Biochemist: The target is peptide-methionine (S)-S-oxide reductase from Blastocystis.

Target sequence: MSLSRIVIGMNSFRCSEALIGGLFGVQFTRIGYAGDYTEVVEANYNKSIISLSEILQLFFENHDYSVVYPKRYASVIYYTEEEQREESEYYMKQYLSGDVATELKPLTNYIDAEHMYHKYYLQNTPTMMLQLLHEYNWDIRTLNACLSGFYDTEYVAKILDSINVPDNIKLECKLRASRALPQCILL

Starting minibinder: MIKEIEDLQKLVEELMKRMKELQKSPSEEIKFEAEVAYSFLSRAKKELAELKKEVAKNEGIDN

Co-folded model of the target and the binder:
Amino acid sequence: MSLSRIVIGMNSFRCSEALIGGLFGVQFTRIGYAGDYTEVVEANYNKSIISLSEILQLFFENHDYSVVYPKRYASVIYYTEEEQREESEYYMKQYLSGDVATELKPLTNYIDAEHMYHKYYLQNTPTMMLQLLHEYNWDIRTLNACLSGFYDTEYVAKILDSINVPDNIKLECKLRASRALPQCILL
Amino acid sequence: MIKEIEDLQKLVEELMKRMKELQKSPSEEIKFEAEVAYSFLSRAKKELAELKKEVAKNEGIDN
Repeated sequence: MSLSRIVIGMNSFRCSEALIGGLFGVQFTRIGYAGDYTEVVEANYNKSIISLSEILQLFFENHDYSVVYPKRYASVIYYTEEEQREESEYYMKQYLSGDVATELKPLTNYIDAEHMYHKYYLQNTPTMMLQLLHEYNWDIRTLNACLSGFYDTEYVAKILDSINVPDNIKLECKLRASRALPQCILL
Repeated sequence: MIKEIEDLQKLVEELMKRMKELQKSPSEEIKFEAEVAYSFLSRAKKELAELKKEVAKNEGIDN
């Protein structure tokens, strides 16, 4: 099994990490800065489970790709393989309409963000994070996504069926999904 | 109340030791997530110390 690595910028990296981290087949995320200090998420995904096109669908559906944002929050795809460049170009030409401001560039640099920003939604529920670290598995990426409010209750339930976490944490994830409007905040 | 805070302090310190051991993992994913967890626990340790001070003041004042 080999993982592929794509780095994408959309909105704040705390938002984009939670959004991308909920995708089945994305095994590992980290956040940082690339290019001219653009906030990005690195997705390490299993091509046997999820395609780049599926990641790009979520990416383009969850921000306004026609807008030129400040560099810090730029819409950008940083590829690490030529196949990714080709797939991204194809996706943008075939499936997007209107003006496309998204940049497509090779990844040239990447600096990890401060630890306090990683898995932001989970770190901001400290009691649950302590419980997970003490008693249960290490799927902090997935639970960060479930606690974000970006996924609806049906999708959150699907994720929670695939992981082993306590019922009180499952309940909180479902409550957040039922109370929050999905959004990735542009700030 | 002080006892419960002290129990949490012990748990946090034990977890920090576990995260340091996990940082030796050959898995980059496990190593990085342990680094993030260690950072979180370090902040929790500081917050528990401050909470303990505040509770001690309240218990020393009235009771």

All structures and binding outcomes here are computed, with no measurements behind them.

If we swap Leu22→Pro/Glu29→Lys/Phe32→Arg/Glu35→Arg into the binder, does it hold the target any differently?

Structural biologist: Yes, its predicted hold is far weaker, with no reliable bound structure. In the starting design, our reference, binder Leu22 rests on target Trp138, Glu29 meets target Phe28, and Phe32 lies against target Phe28, Arg30 and His118. Adding positive charges near Arg30 while removing that ring may be the trouble.

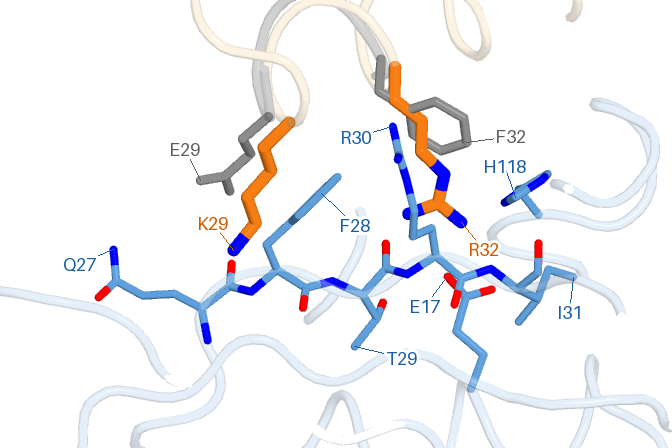
Phe32→Arg/Glu29→Lys overlaid on the reference pose near target Phe28, Arg30 and His118, with old side chains gray, new ones orange and target residues blue. Dashes in these pictures mark polar contacts in a single prediction; the text counts only contacts that most of the models share.

Biochemist: Could Arg18→His/Leu22→Asp/Glu28→Phe/Val36→His cost the binder some grip?

Structural biologist: Yes, the modelled grip loosens greatly, and the pose becomes uncertain. Binder Glu28 gives up a salt bridge to target Arg30, and a charge replaces the leucine beside target Trp138. Binder Val36 sits against target His115 and His118, where a bulkier ring may not fit.

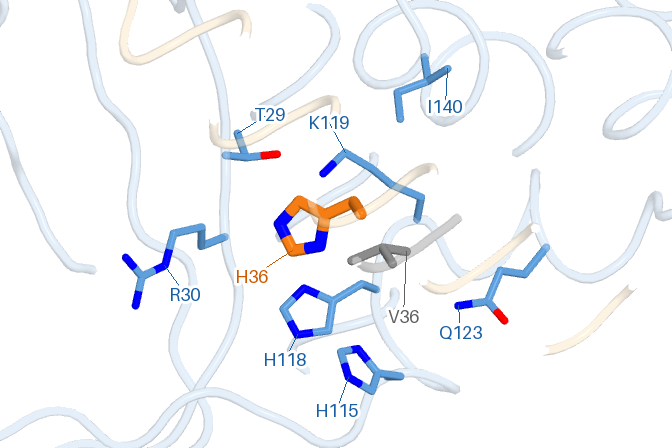
Val36→His near target His115 and His118.

Biochemist: Is Val12→Met/Glu28→Trp/Val36→Thr/Phe40→Leu something I'd regret ordering?

Structural biologist: Probably; predicted binding is far worse, without a dependable pose. The binder's Phe40, on its second helix, spans target Gln123, Pro126, Met129, Leu130 and Leu133. Leucine likely covers less of that mostly greasy patch, while threonine makes binder position 36 more polar.

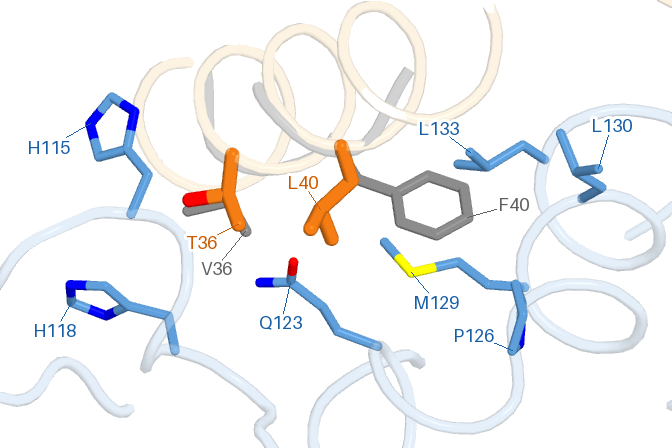
Phe40→Leu/Val36→Thr overlaid on the reference pose near target His115, His118, Met129 and Leu130.

Biochemist: How does binding shift, if at all, with Leu15→Trp/Glu28→Asn/Glu29→Gln/Glu35→Met?

Structural biologist: It shifts sharply downward in the prediction, and the binder finds no clear placement. Leu15, on its first helix, nestles against target Leu133 and His134, where tryptophan may be too large. Three acidic groups also disappear, including the partner of target Arg30.

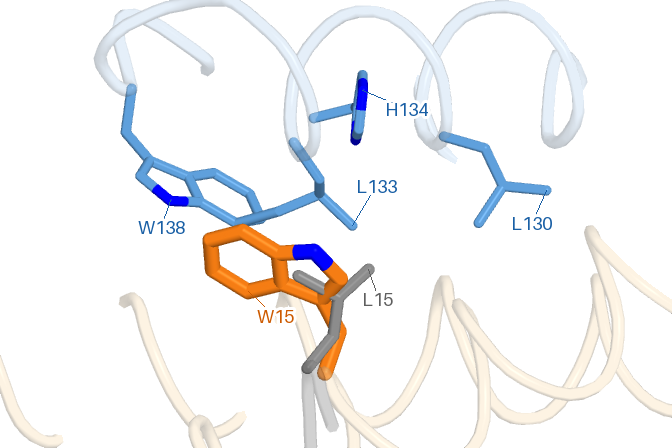
Leu15→Trp near target Leu133 and His134.

Biochemist: Is Phe32→Leu/Ala37→Gln/Phe40→Arg/Arg43→Ser an upgrade?

Structural biologist: No, a large predicted downgrade, with the pose unresolved. The binder loses both interface phenylalanines, one to a charge facing the greasy patch. Glutamine may crowd target Leu133, which binder Ala37 touches. Serine is probably too short to copy binder Arg43, which leans on target Met116 and hydrogen-bonds to Gln123.

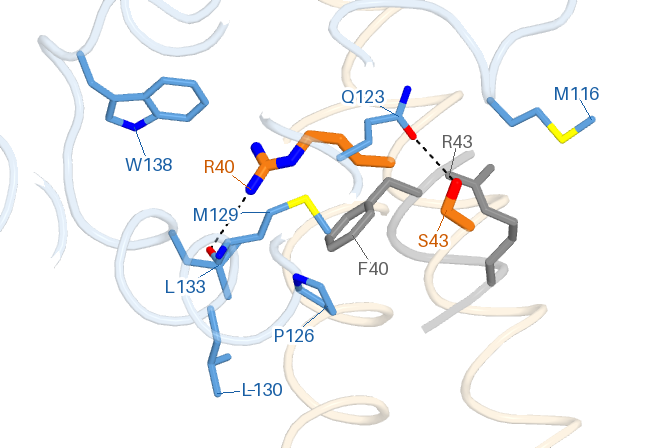
Phe40→Arg/Arg43→Ser near target Met116, Gln123, Met129 and Leu130.

Biochemist: Does swapping in Leu15→Met/Met19→Leu/Phe32→Leu/Phe40→Val change the hold?

Structural biologist: Yes, the computed hold is much weaker, and no trustworthy complex emerges. All four positions stay hydrophobic, including binder 19 beside target Trp138, so greasiness alone seems insufficient. I suspect smaller side chains cannot replace the broad, flat rings at binder 32 and 40.

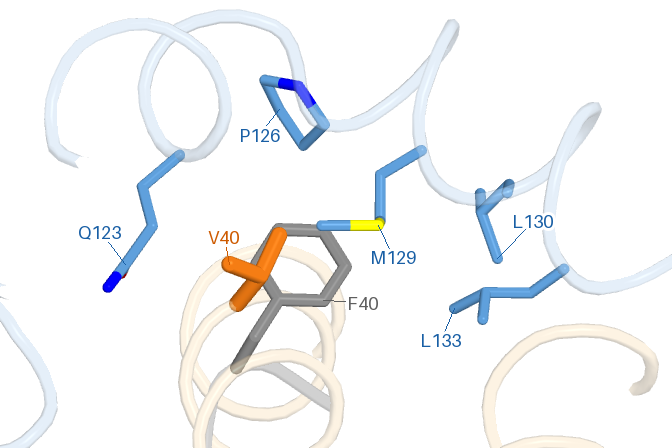
Phe40→Val near target Pro126, Met129 and Leu130.

Biochemist: Could Leu11→Val/Phe32→Trp/Ala37→Arg/Arg43→Met loosen the grip?

Structural biologist: Yes, drastically in the prediction, leaving the pose in doubt. Binder Leu11 reaches target His134, and valine is shorter. Arginine puts bulk and charge beside target Leu133, and methionine cannot replicate the hydrogen bond to target Gln123. With all that, I can't judge the larger ring at binder 32 separately.

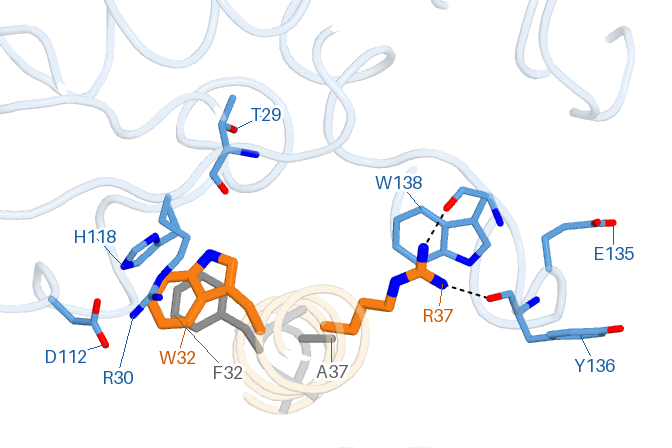
Phe32→Trp/Ala37→Arg near target Arg30, His118 and Trp138.

Biochemist: Would I regret ordering Leu22→Glu/Glu35→Leu/Val36→Ala/Ser39→Ile?

Structural biologist: Probably; binding is predicted to be much worse, with no settled pose. Binder Val36 and Ser39 both touch target His115, which Glu35 only grazes. Alanine may leave a gap there and isoleucine may crowd it, while glutamate at binder 22 seems a poor partner for target Trp138.

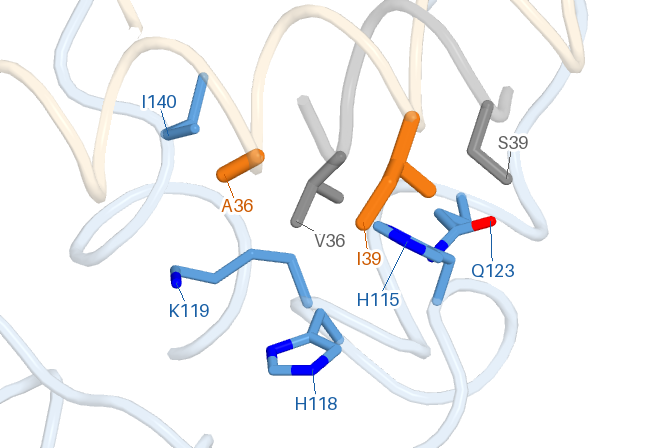
Ser39→Ile/Val36→Ala near target His115 and His118.

Biochemist: Which way, if any, does binding shift with Leu22→Pro/Glu33→Tyr/Ser39→Asp/Lys57→Ala?

Structural biologist: Upward, by prediction, so this becomes the reference and all four substitutions carry forward. Binder Tyr33 meets target Trp138 and Ile140 as glutamate did, but a ring plausibly suits those nonpolar neighbors better. Pro22 still touches target Trp138, so proline alone probably didn't sink the first design. Asp39 stays against target His115, and position 57 makes no lasting contact.

Elsewhere, binder Arg18 gains a hydrogen bond to the backbone of target His134, Met19 reaches target Tyr136, and Glu28 settles against target Arg30. No single substitution can claim the gain.

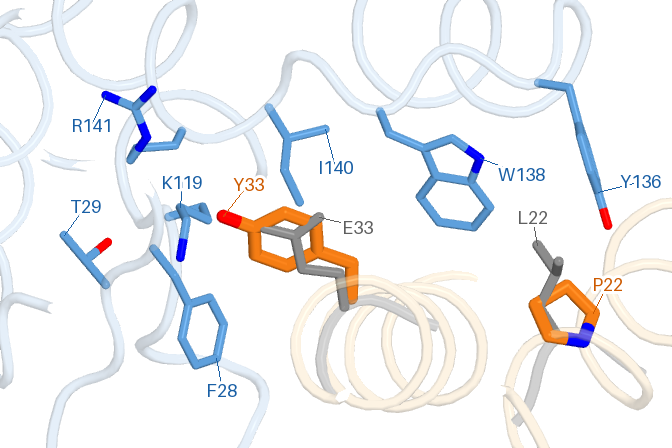
Glu33→Tyr/Leu22→Pro near target Tyr136, Trp138 and Ile140.

Biochemist: Is Leu11→Asn/Arg18→His/Glu29→His/Phe40→Ser an upgrade on that?

Structural biologist: No, a steep predicted downgrade, lacking a credible pose. Serine would leave the patch under binder Phe40 largely bare. Histidine also probably lacks the reach of binder Arg18, which hydrogen-bonds to target His134 and Tyr136.

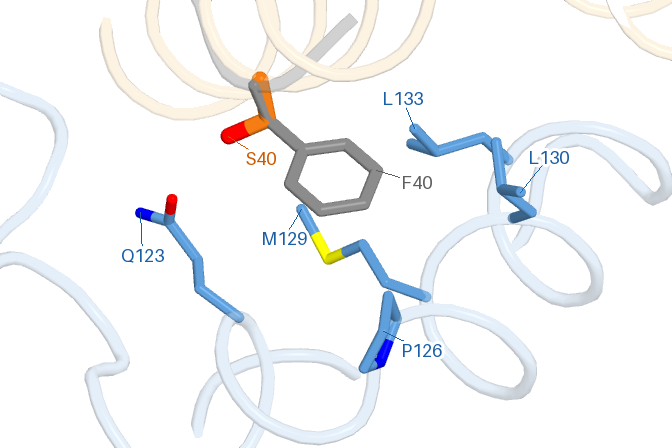
Phe40→Ser overlaid on the reference pose near target Pro126, Met129 and Leu130.

Biochemist: If we swap in Leu15→Glu/Glu28→Leu/Tyr33→Leu/Asp39→Asn, does it hold any differently?

Structural biologist: Yes, the modelled hold falls a long way, and the placement is unreliable. Glutamate at binder 15 would press a charge against target Leu133, likely a costly pairing. The binder also loses its ring beside target Trp138 and Ile140, and its salt bridge to Arg30.

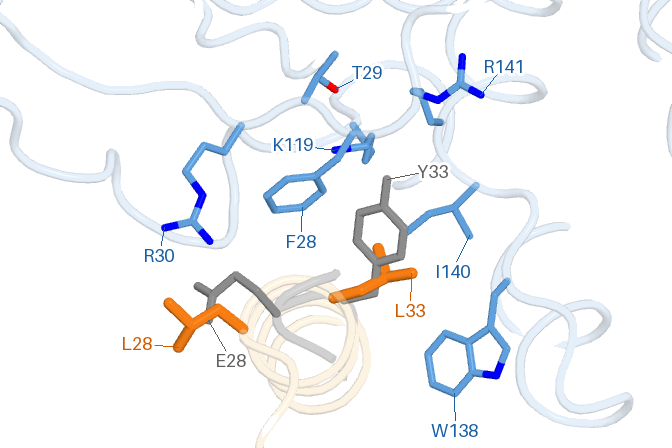
Tyr33→Leu/Glu28→Leu overlaid on the reference pose near target Arg30, Trp138 and Ile140.

Biochemist: Could Lys17→Pro/Pro26→Gly/Ala44→Tyr/Glu59→Leu cost some grip?

Structural biologist: No, the predicted grip tightens, and this design, with all four substitutions, is now the reference. Binder Ala44 made no steady contact, whereas Tyr44 lies on target Pro126 and Leu130, extending coverage of the greasy patch. That is the likeliest explanation, though it isn't isolated. The other three positions stay off the target, so contacts don't reveal their effects.

Binder Leu11 also picks up target Leu130, and Met19 picks up Leu133, which binder Phe40 leaves. Binder Glu28 loses its salt bridge to target Arg30, so that pairing looks dispensable.

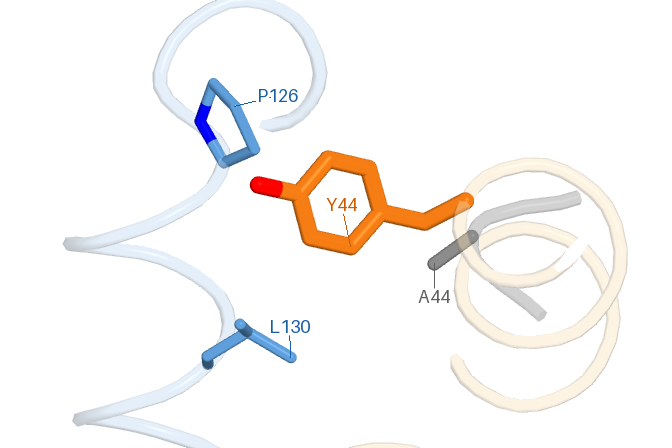
Ala44→Tyr with target Pro126 and Leu130.

Biochemist: Is Glu14→His/Arg18→Ser/Glu29→Met/Tyr33→Lys an order I'd regret?

Structural biologist: Probably; computed binding gets far worse. Binder Tyr33 touches target Phe28, Lys119, Trp138 and Ile140. Lysine keeps only Trp138 of these, and its new salt bridge to target Asp139 apparently doesn't compensate.

Binder Ser18 loses arginine's hydrogen bonds and merely brushes target Tyr136. Met29 gives up glutamate's hydrogen bond to target Gln27 and its contact with Phe28, and His14 makes no stable contact. Binder Leu11 and Met19 shed contacts too, suggesting the first helix sits less snugly.

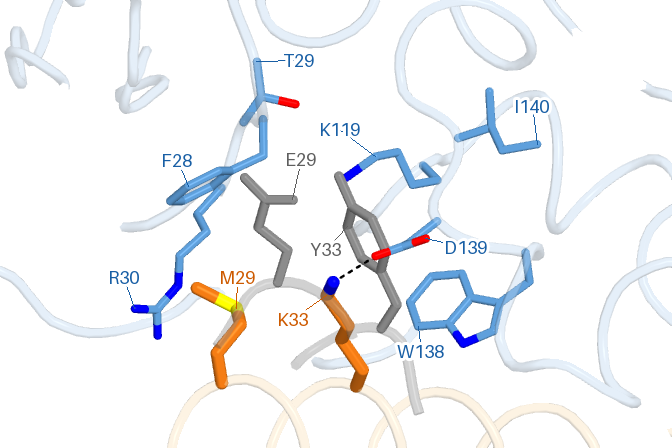
Tyr33→Lys/Glu29→Met near target Phe28, Trp138, Asp139 and Ile140.

Biochemist: How does binding shift with Leu15→Met/Met19→Tyr/Phe40→Leu/Leu41→Arg?

Structural biologist: Far downward in the prediction, with no convincing pose. In the reference, binder Leu15, Met19 and Leu41 all meet target Leu133. Changing them together, with a bulky ring at 19 and a charge at 41, probably disrupts that hydrophobic cluster. The binder's Phe40 ring is gone as well.

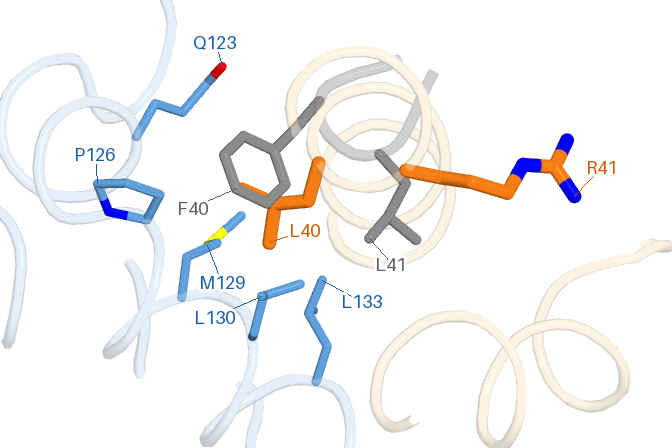
Phe40→Leu/Leu41→Arg overlaid on the reference pose near target Met129, Leu130 and Leu133.

Biochemist: Is Leu15→Phe/Glu29→Asp/Phe32→Tyr/Asp39→Asn an upgrade?

Structural biologist: No, a major predicted downgrade. Binder Tyr32 keeps phenylalanine's contacts and adds hydrogen bonds to target His118 and Lys119. Asn39 stays on target His115, and Glu35 now hydrogen-bonds to it.

But binder Phe15 keeps only target His134, losing Leu130 and Leu133, and the shorter Asp29 misses the hydrogen bond to target Gln27. Binder Leu11, Arg18 and Pro22 also lose interactions. I infer that a poorer fit along the first helix outweighs the added hydrogen bonds.

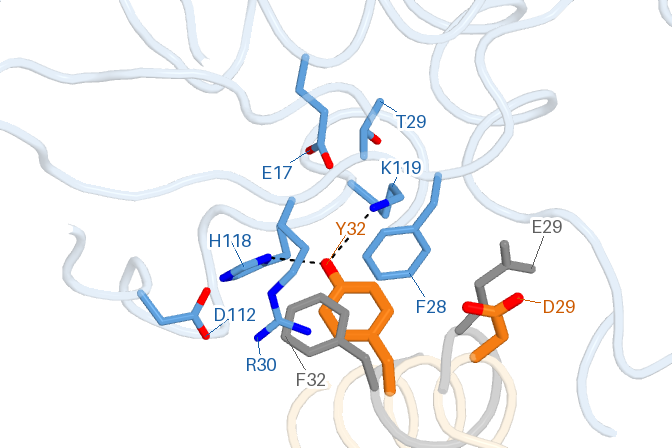
Phe32→Tyr/Glu29→Asp near target Phe28, Arg30, His118 and Lys119.

Biochemist: Which design comes out best overall?

Structural biologist: The one combining Leu22→Pro/Glu33→Tyr/Ser39→Asp/Lys57→Ala with Lys17→Pro/Pro26→Gly/Ala44→Tyr/Glu59→Leu. It is predicted to bind far better than the start, and its interface is modelled with confidence.

Final sequence: MIKEIEDLQKLVEELMPRMKEPQKSGSEEIKFYAEVAYDFLSRYKKELAELKKEVAANLGIDN

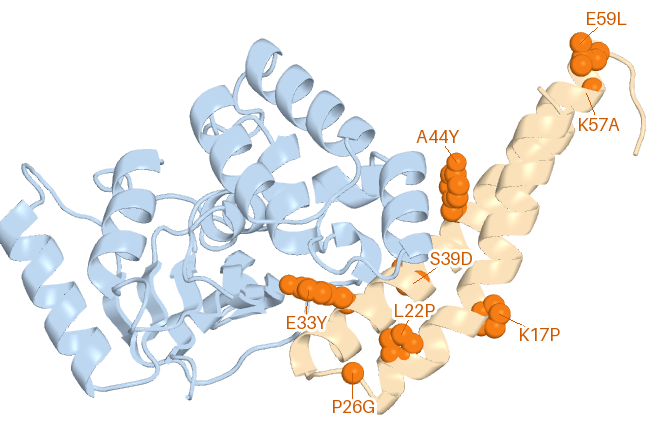
The whole final complex, with the target pale blue, the binder pale orange and side chains that differ from the start as orange spheres.

Biochemist: So what does this target want from a binder?

Structural biologist: The predictions favor broad nonpolar coverage edged with hydrogen bonds, although substitutions came in groups, so each position's preference is an inference. On the binder's second helix, they favor aromatic rings: Phe40 and Tyr44 over the target's Pro126 and Leu130 patch, Tyr33 against Trp138 and Ile140, and Phe32 against Phe28, Arg30 and His118. Between these, compact Val36 suits the target's His115 and His118, and Ala37 and Leu41 suit its Leu133.

On the binder's first helix, Leu11, Leu15 and Met19 supply aliphatic cover from target Leu130 to Trp138, with nonpolar Pro22 alongside. At the edges, long polar side chains are favored: binder Arg18 for target His134 and Tyr136, Glu29 for Gln27, and Arg43 for Gln123.

The predictions argue against replacing the binder's interface rings with nonaromatic side chains, adding bulk at 15, 36 or 37, placing charges against target Leu133, and trading nonpolar contact for an extra salt bridge or hydrogen bond.